A binder for this nuclear transport factor 2 family protein from Curtobacterium has to cover a chemically mixed surface. The site is built mainly from β-strands, where nonpolar side chains and glycines lie among acidic and polar groups. Burying the nonpolar parts is generally favorable, but polar groups that lose their water need new partners.

Target sequence: MTLTMAPDSKVATLTQSAVHGWVERYLLAWRSNERAHIRALFAAEAEYHDGFHDAHWVGRERIVAGWLGRRDWQQGGWTFTWDVLSVSDTYAVIAGVANYRQHGSFGNIWTVHFDRSGRCHRLHIVSEPVSAHPRSES

Starting binder, a helical miniprotein of 84 residues: MSRSEEIVREIREFAEAVLTILRRYGLPPDEIDFILEQFPTAVEVYLRFARRGDGEARVLLRLILRSLVSRVEERARRRRRRRR

The predicted pose of the binder on its target:
């Protein structure tokens, strides 16, 4: 779903439904790792920040490359269970737990800023491992 | 301690942390309302994850609290600059 600003309309606001749709498309991209699916999530000049993974990418093409460069974390299987914590006019906060078979579980808070087209122009991820993870490097 | 007692304790600790934020920053009524509106949703999210296993929900609740504190601190800094 796309946010739209018409000249005489009320200020368009981000909805719970739009946020759910975007996260579902994020999960589709995560499962498929298709460049087209990843590109569809982000504005051309979007920023992606995930300090735990030292991921700080500016620009959609850098985001696609960085995303694909971390595909090995998915090996063996993964799940992401999530919920919408809050929805504001132009951004949403997502809470979730990512479980990676080979890296353990991570609590996640995402702050997702949307442009008028409903694409993300800034994603900030804070994540923290759940205490019972493998001893190997994660 | 039973799982139910642990859940109640964690919710109580979260509530006390939120109250501490409210006392520390001297927020105007609309900011207090904003923070309080987040509480039921945070508890609902916590409870949903608490049913899944140990530790996951606690980590999420801690991250939710950090996000709230960060937002309050940023808004407080903006208010002080405007009051020049």
């Amino acid at each position: 779903m796309t946010l739209t600003m018409a000249p005489d309309s009320k200020v368009a606001t981000l909805t719970q439904s739009a946020v759910h749709g975007w996260v579902e498309r994020y999960l589709l991209a995560w499962r498929s790792n298709e460049r087209a699916h990843i590109r569809a999530l982000f504005a051309a000049e979007a920023e992606y920040h995930d300090g735990f993974h030292d991921a700080h990418w500016v620009g959609r093409e850098r985001i696609v490359a960085g995303w694909l460069g971390r595909r090995d974390w998915q090996q063996g299987g993964w799940t992401f269970t999530w919920d919408v914590l809050s929805v504001s006019d132009t951004y949403a906060v997502i809470a979730g737990v990512a479980n990676y078979r080979q890296h353990g579980s991570f609590g996640n808070i995402w702050t997702v800023h949307f442009d008028r087209s409903g694409r993300c122009h800034r994603l900030h991820i804070v994540s923290e491992p759940v205490s019972a993870h493998p001893r190997s490097e994660s | 301690m039973s799982r139910s007692e642990e859940i109640v304790r964690e919710i109580r600790e979260f509530a006390e942390a939120v109250l501490t934020i409210l006392r520390r920053y001297g927020l105007p009524p609309d900011e207090i309302d904003f923070i309080l509106e987040q509480f039921p949703t945070a508890v609902e999210v916590y409870l949903r994850f608490a049913r899944r296993g140990d530790g996951e929900a606690r980590v999420l609740l801690r991250l939710i609290l950090r996000s709230l504190v960060s937002r309050v601190e940023e808004r407080a800094r903006r208010r002080r600059r405007r009051r020049r």

All structures and binding outcomes here are computed estimates, and none has been measured.

At the start, the binder's helix 2 lies against target Thr81, Asp83 and Leu85, while helix 3 covers target Val97, Gly107, Ile109, Glu128 and Val130. Every replacement is made in the binder, and each variant is built on and compared with the baseline, the best design so far.

## Variant 1

What follows from Arg48→Tyr in helix 2 and Leu60→Met in helix 3?

Result: The pair is predicted to impair binding severely. In the baseline, Arg48 forms a salt bridge with target Asp83, and Leu60 rests on target Gly96 and Val97. Tyrosine cannot supply that charge pairing, a plausible cost, but the variant cannot be placed reliably, so its contacts are unknown.

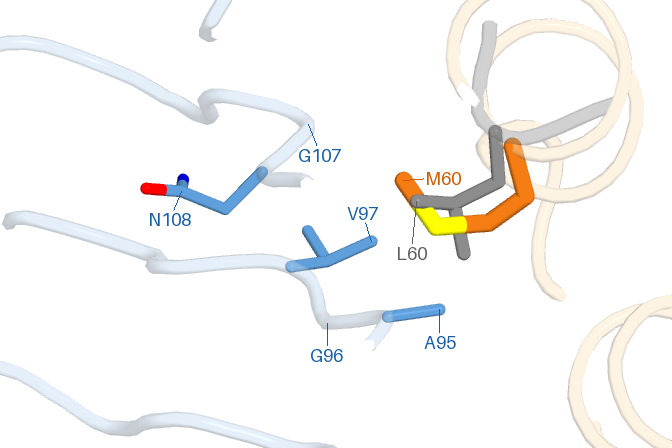
Leu60→Met near target Gly96, Val97 and Gly107, with the old side chain gray, the new one orange and target residues blue. Only one of the repeated predictions is pictured each time, with dashes for its possible hydrogen bonds; a bond that most other predictions lack is treated as absent in the text.

## Variant 2

How does helix 2 respond to Arg48→Glu with Phe49→His?

Result: These replacements are predicted to impair binding greatly, and no dependable complex emerges. Glutamate would face target Asp83 with a like charge where arginine offers an opposite one. Histidine would also bring polarity to the spot where Phe49 covers target Thr81, Gly96 and Val97. Either could contribute.

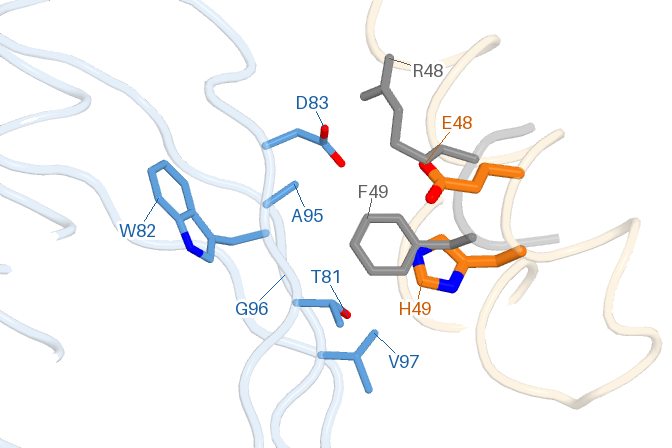
Phe49→His and Arg48→Glu beside target Thr81, Asp83, Gly96 and Val97.

## Variant 3

What do Phe34→Thr and Thr41→Asn, both in helix 2, do?

Result: Together they are predicted to improve binding, and both enter the baseline. Asn41 keeps threonine's contact with target Leu85 and adds a hydrogen bond to its backbone, suggesting that the short amide suits this strand. Position 34 has no steady contact before or after, though its contribution cannot be separated. Elsewhere, binder Leu63 gains target Ser127 and binder Ile64 gains target Ile109, while binder Leu60 leaves target Gly96.

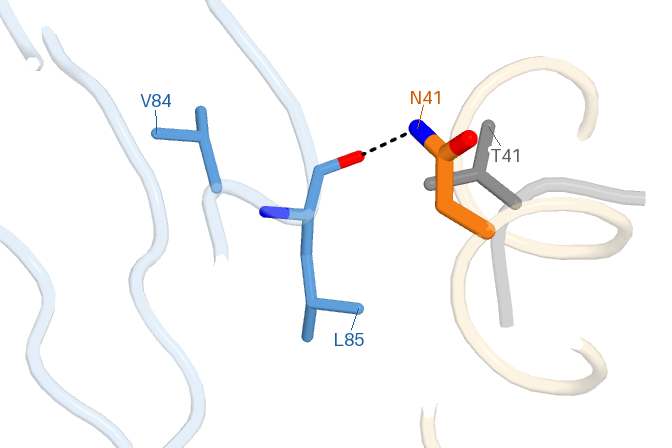
Thr41→Asn beside target Val84 and Leu85.

## Variant 4

What happens with Arg48→Ala in helix 2 and Arg66→Gln in helix 3?

Result: This variant is predicted to impair binding sharply. Arg48 pairs with target Asp83 and Arg66 with target Glu128, whereas neither neutral replacement holds a contact. The binder shifts and helix 3 loses some packing, so the salt bridges may help to position it.

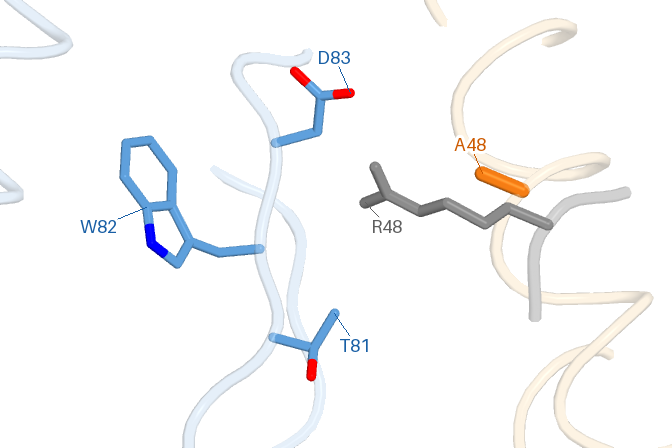
Arg48→Ala near target Thr81, Trp82 and Asp83.

## Variant 5

How does Thr34→Asp in helix 2 fare alongside Leu63→Phe in helix 3?

Result: Predicted binding is heavily impaired. Thr34 has no steady partner, but Leu63 fits against target Gly107, Asn108, Ile109, Ser127 and Glu128. An aromatic ring may be too bulky there, although the variant's placement is too uncertain to confirm this.

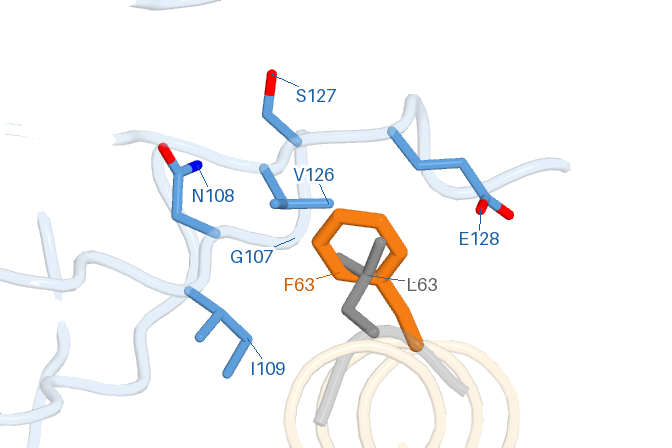
Leu63→Phe, laid onto the baseline's pose, near target Gly107, Ile109 and Glu128.

## Variant 6

What comes of Leu19→Gly in helix 1, Asp54→Phe in a loop and Arg71→Leu in helix 3?

Result: The combination is predicted to impair binding strongly. Asp54 only grazes target Vall30 and Ser131, as Arg71 does target Tyr91, Val93 and Thr111. None of the new residues holds a contact, though binder Gln38 gains hydrogen bonds to target Ser86 and Tyr91. The contacts explain little; glycine at position 19, off the interface, may destabilize its helix.

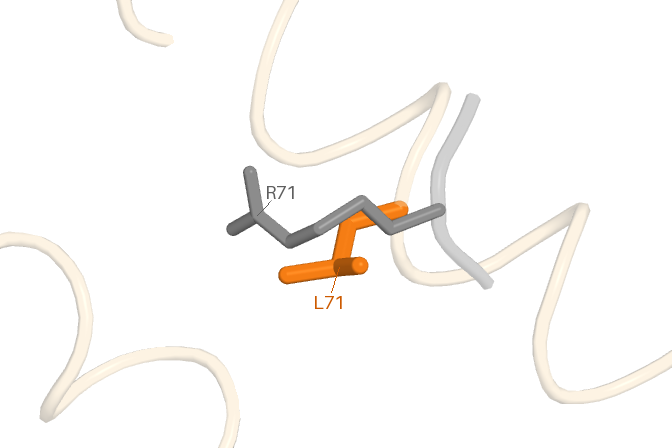
Arg71→Leu, with the old binder laid onto the new pose and no target residue close enough to draw.

## Variant 7

What is the effect of Asn41→Tyr in helix 2 with Arg66→His and Arg71→Ser in helix 3?

Result: They are predicted to impair binding by a wide margin. Tyr41 still touches target Leu85 but lacks the backbone hydrogen bond. His66 loses the salt bridge to target Glu128, and Ser71 gives up arginine's faint contacts. The missing polar interactions are the likeliest cost.

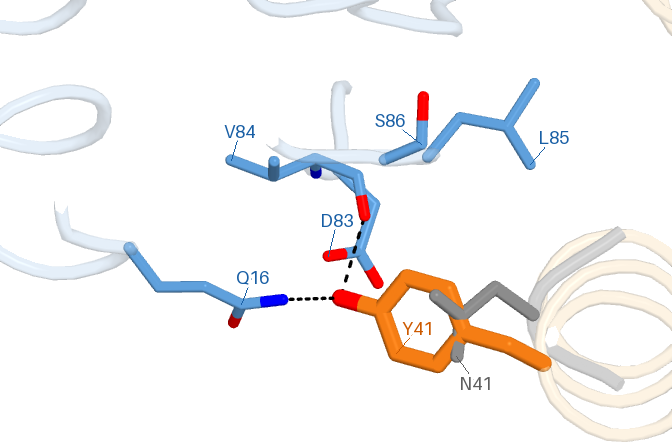
Asn41→Tyr near target Asp83, Val84, Leu85 and Ser86.

## Variant 8

Do Arg58→Leu and Arg75→His in helix 3 change anything?

Result: They are predicted to impair binding greatly. Position 58 has no steady contact in either form, and His75 loses only a glancing touch on target Tyr91. Binder Gln38 leaves target Ser86 while binder Phe49 regains target Gly96. These small changes do not account for so large an effect.

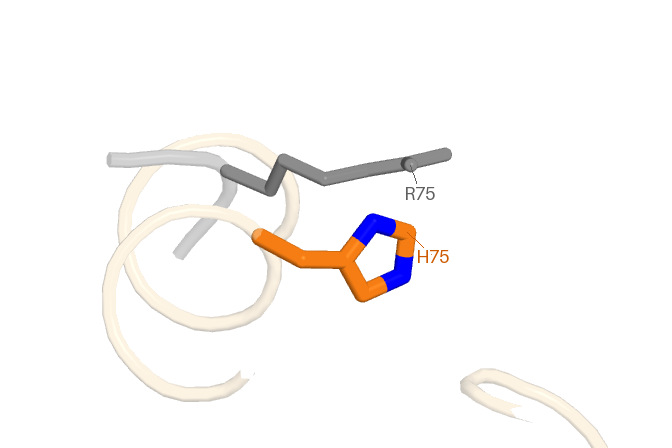
Arg75→His, with the old binder laid onto the new pose and no target residue within drawing range.

## Variant 9

What if Glu37→Leu in helix 2 accompanies Ile64→Lys in helix 3?

Result: Binding is predicted to be severely impaired, with no trustworthy arrangement of the complex. Glu37 has no steady contact in the baseline, but Ile64 lies against target Leu85 and Ile109. Lysine would put a charge among those nonpolar side chains, probably at a high cost in lost hydration.

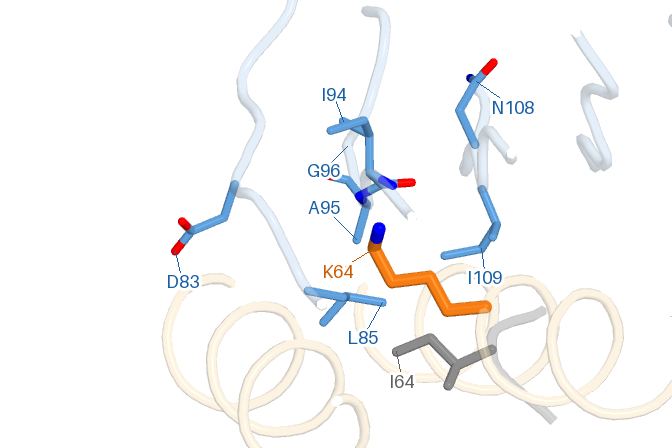
Ile64→Lys, laid onto the baseline's pose, near target Leu85, Ala95 and Ile109.

## Variant 10

How do Asn41→Gln and Phe49→Leu in helix 2 compare with the baseline?

Result: The pair is predicted to impair binding substantially. Gln41 only brushes target Asp83, Val84 and Leu85, without the backbone hydrogen bond, so its extra methylene may misplace the amide. Leu49 keeps just a faint touch on target Val97, where phenylalanine covers both that residue and target Thr81.

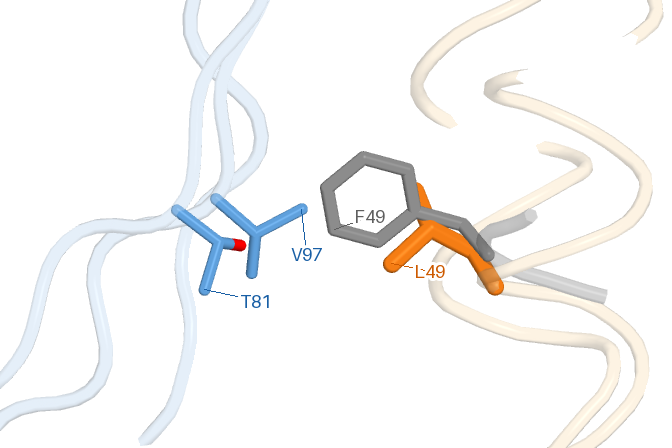
Phe49→Leu beside target Thr81 and Val97.

## Variant 11

What results from Arg52→Ala in helix 2 and Glu56→Arg in helix 3?

Result: This combination is predicted to impair binding sharply. In the baseline, Arg52 skims target Thr81 and Asn99, and Glu56 rests on target Val97 and Val130. A long, positive arginine may fit poorly by those valines, but with no reliable model of the complex this remains conjecture.

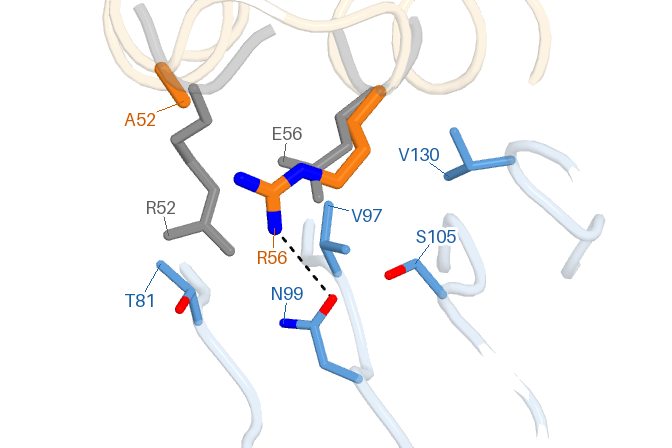
Glu56→Arg and Arg52→Ala near target Thr81, Val97, Asn99 and Val130.

## Variant 12

Where do Asp54→Asn in the loop and Glu56→Asp in helix 3 lead?

Result: They are predicted to impair binding. Asp56 keeps target Val130 but loses target Val97, while position 54 trades faint contacts with target Val130 and Ser131 for an equally faint one with Val97. Poorer coverage of that valine may explain the decline.

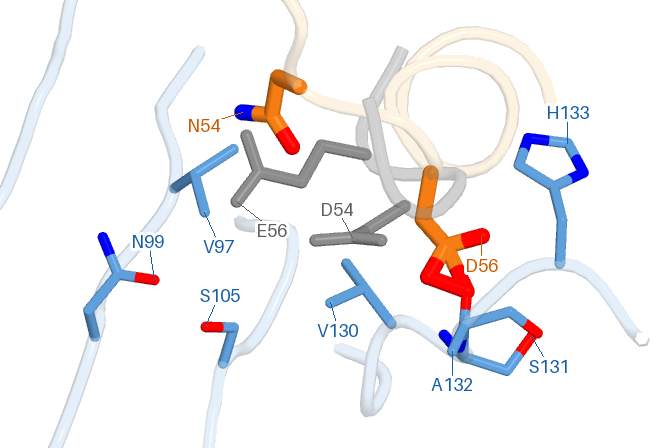
Glu56→Asp and Asp54→Asn near target Val97, Val130 and Ser131.

## Variant 13

What do Ala42→Gly in helix 2 and Val59→Thr in helix 3 bring?

Result: Modelled binding is greatly impaired. Both positions keep their neighbors: 42 grazes target Leu85, and 59 meets target Glu128 and Val130. However, binder Asn41 loses its backbone hydrogen bond amid other packing changes. Glycine may loosen helix 2, and threonine's hydroxyl may suit the target valine less than a methyl does.

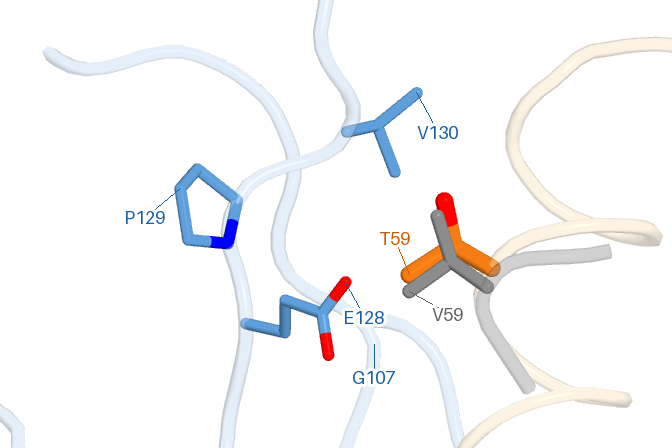
Val59→Thr beside target Glu128, Pro129 and Val130.

## Variant 14

How does helix 3 take Arg62→Leu and Arg75→Ser?

Result: These replacements are predicted to impair binding strongly. Leu62 touches target His133 in place of arginine's salt bridge to target Glu128, and Ser75 loses a light contact with target Tyr91. The new packing seems a poor substitute for the charge pair.

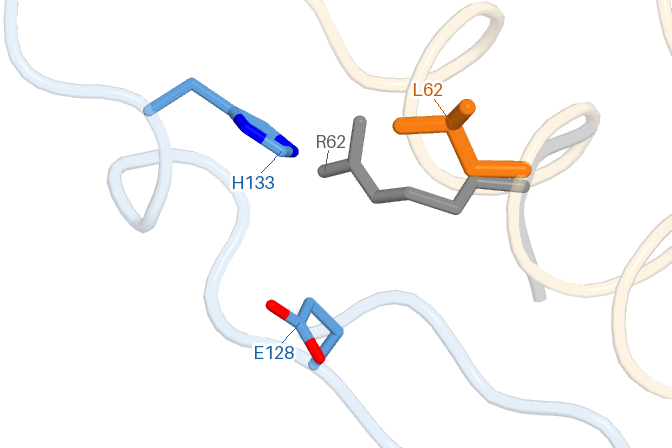
Arg62→Leu with target Glu128 and His133.

## Variant 15

What is the outcome of Arg3→Glu in helix 1 and Arg58→Pro in helix 3?

Result: The pair is predicted to improve binding and is carried into the baseline. Neither position holds a steady target contact before or after, so the contacts offer no explanation. Proline is often tolerated near the beginning of a helix and might stiffen this one, but Glu3 could equally be responsible.

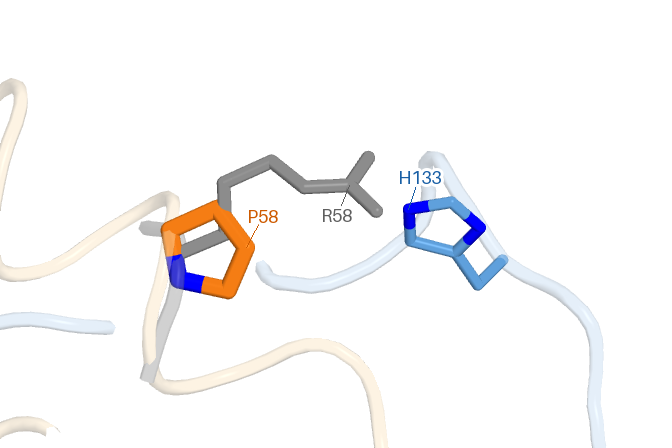
Arg58→Pro with target His133.

## Variant 16

What happens with Phe49→Met in helix 2, Gly55→Pro in the loop and Glu56→Ser in helix 3?

Result: Together they are predicted to improve binding, and this variant becomes the baseline. Pro55 settles against target Val130, which glycine only skims. Ser56 keeps contact with target Val97, whereas Met49 merely brushes it and loses target Thr81. Binder Leu60 also leaves that valine.

Farther away, binder Thr34 reaches target Tyr91, and binder Glu37 meets target Ser86 and hydrogen-bonds to the backbone of target Val87. A stiffer loop may help seat both helices, though no replacement can be credited alone.

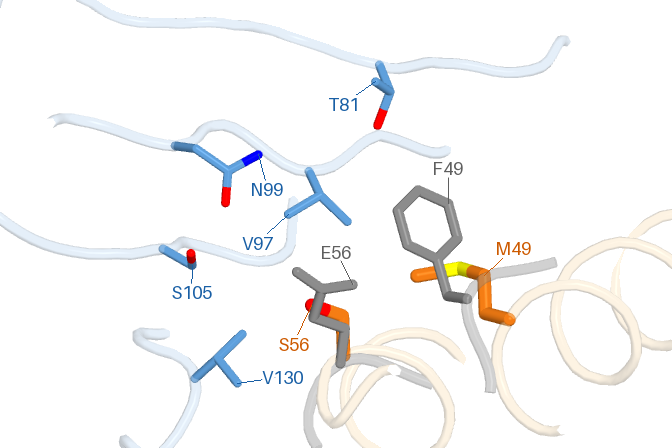
Glu56→Ser and Phe49→Met near target Thr81, Val97 and Val130.

## Variant 17

How does Gln38→Glu in helix 2 combine with Leu63→Tyr and Ser67→Glu in helix 3?

Result: The set is predicted to impair binding severely. Glu38 loses glutamine's contacts with target Leu85, Ser86 and Val93. Glu67 still touches target Ile109 but gives up serine's hydrogen bond to target Thr111 and approaches target Glu128, which probably repels it. Tyr63 keeps much of leucine's packing and hydrogen-bonds to the backbone of target Val126. The binder shifts, pairing its Arg52 with target Asp83 but losing the contacts of its Thr34 and Glu37.

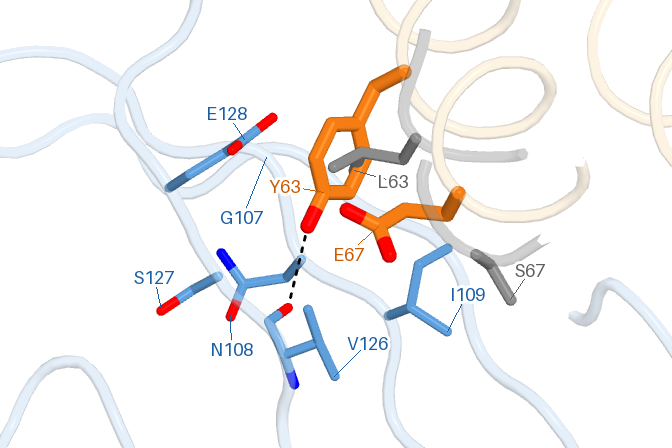
Leu63→Tyr and Ser67→Glu near target Ile109, Val126 and Glu128, with the old binder laid onto the new pose.

## Variant 18

What follows from Gln38→Ala in helix 2 and Val59→Gly in helix 3?

Result: Together they are predicted to impair binding greatly. Ala38 loses target Ser86 and Val93 and hardly reaches target Leu85. Gly59 loses target Glu128 and only grazes target Val130, which binder Pro55 also leaves. The smaller residues probably leave gaps that new packing by binder Leu60 and Ile64 cannot offset.

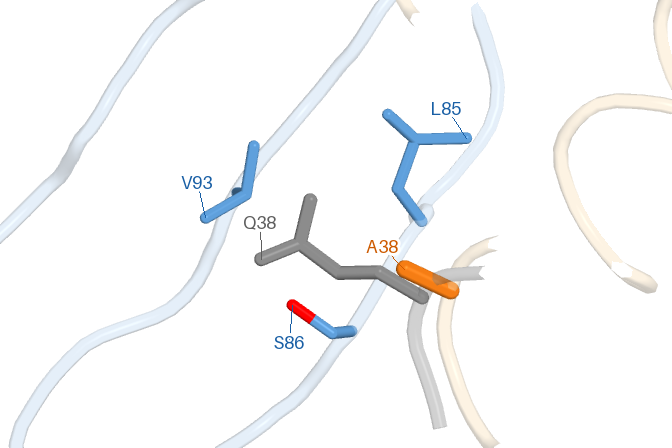
Gln38→Ala beside target Leu85, Ser86 and Val93.

## The resulting design

The best design is variant 16, which carries Arg3→Glu, Phe34→Thr, Thr41→Asn, Phe49→Met, Gly55→Pro, Glu56→Ser and Arg58→Pro. It is predicted to bind far better than the start, and its interface is modelled with confidence.

Final sequence: MSESEEIVREIREFAEAVLTILRRYGLPPDEIDTILEQFPNAVEVYLRMARRGDPSAPVLLRLILRSLVSRVEERARRRRRRRR

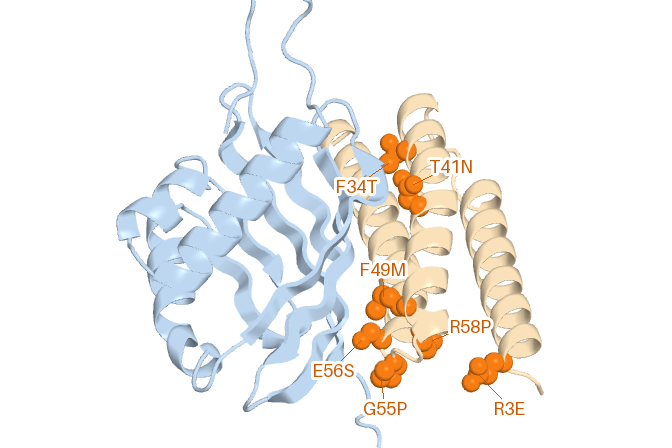
The whole final complex, with the target pale blue, the binder pale orange and side chains that differ from the start as orange spheres.

## What this target wants

Because the replacements come in groups, preferences at single positions are inferences. Along helix 2, the predictions favor polar side chains that can reach the target's backbone: Asn41 at target Leu85 and Glu37 at target Val87, with binder Gln38 packed alongside. They also favor arginines facing the target's acids, with Arg48 at target Asp83, and Arg62 and Arg66 at target Glu128.

On helix 3, they favor aliphatic Val59, Leu60, Leu63 and Ile64 over the surface formed by target Leu85, Gly107, Ile109 and Val130, and a small Ser67 that hydrogen-bonds to target Thr111. Around the loop, Pro55 and Ser56 cover target Val130 and Val97 respectively.

The predictions argue against removing the binder's salt-bridging arginines, enlarging Asn41, putting an aromatic ring at 63, or introducing lysine at 64 or an acid at 38 or 67. They likewise disfavor the variants that place glycine within a helix.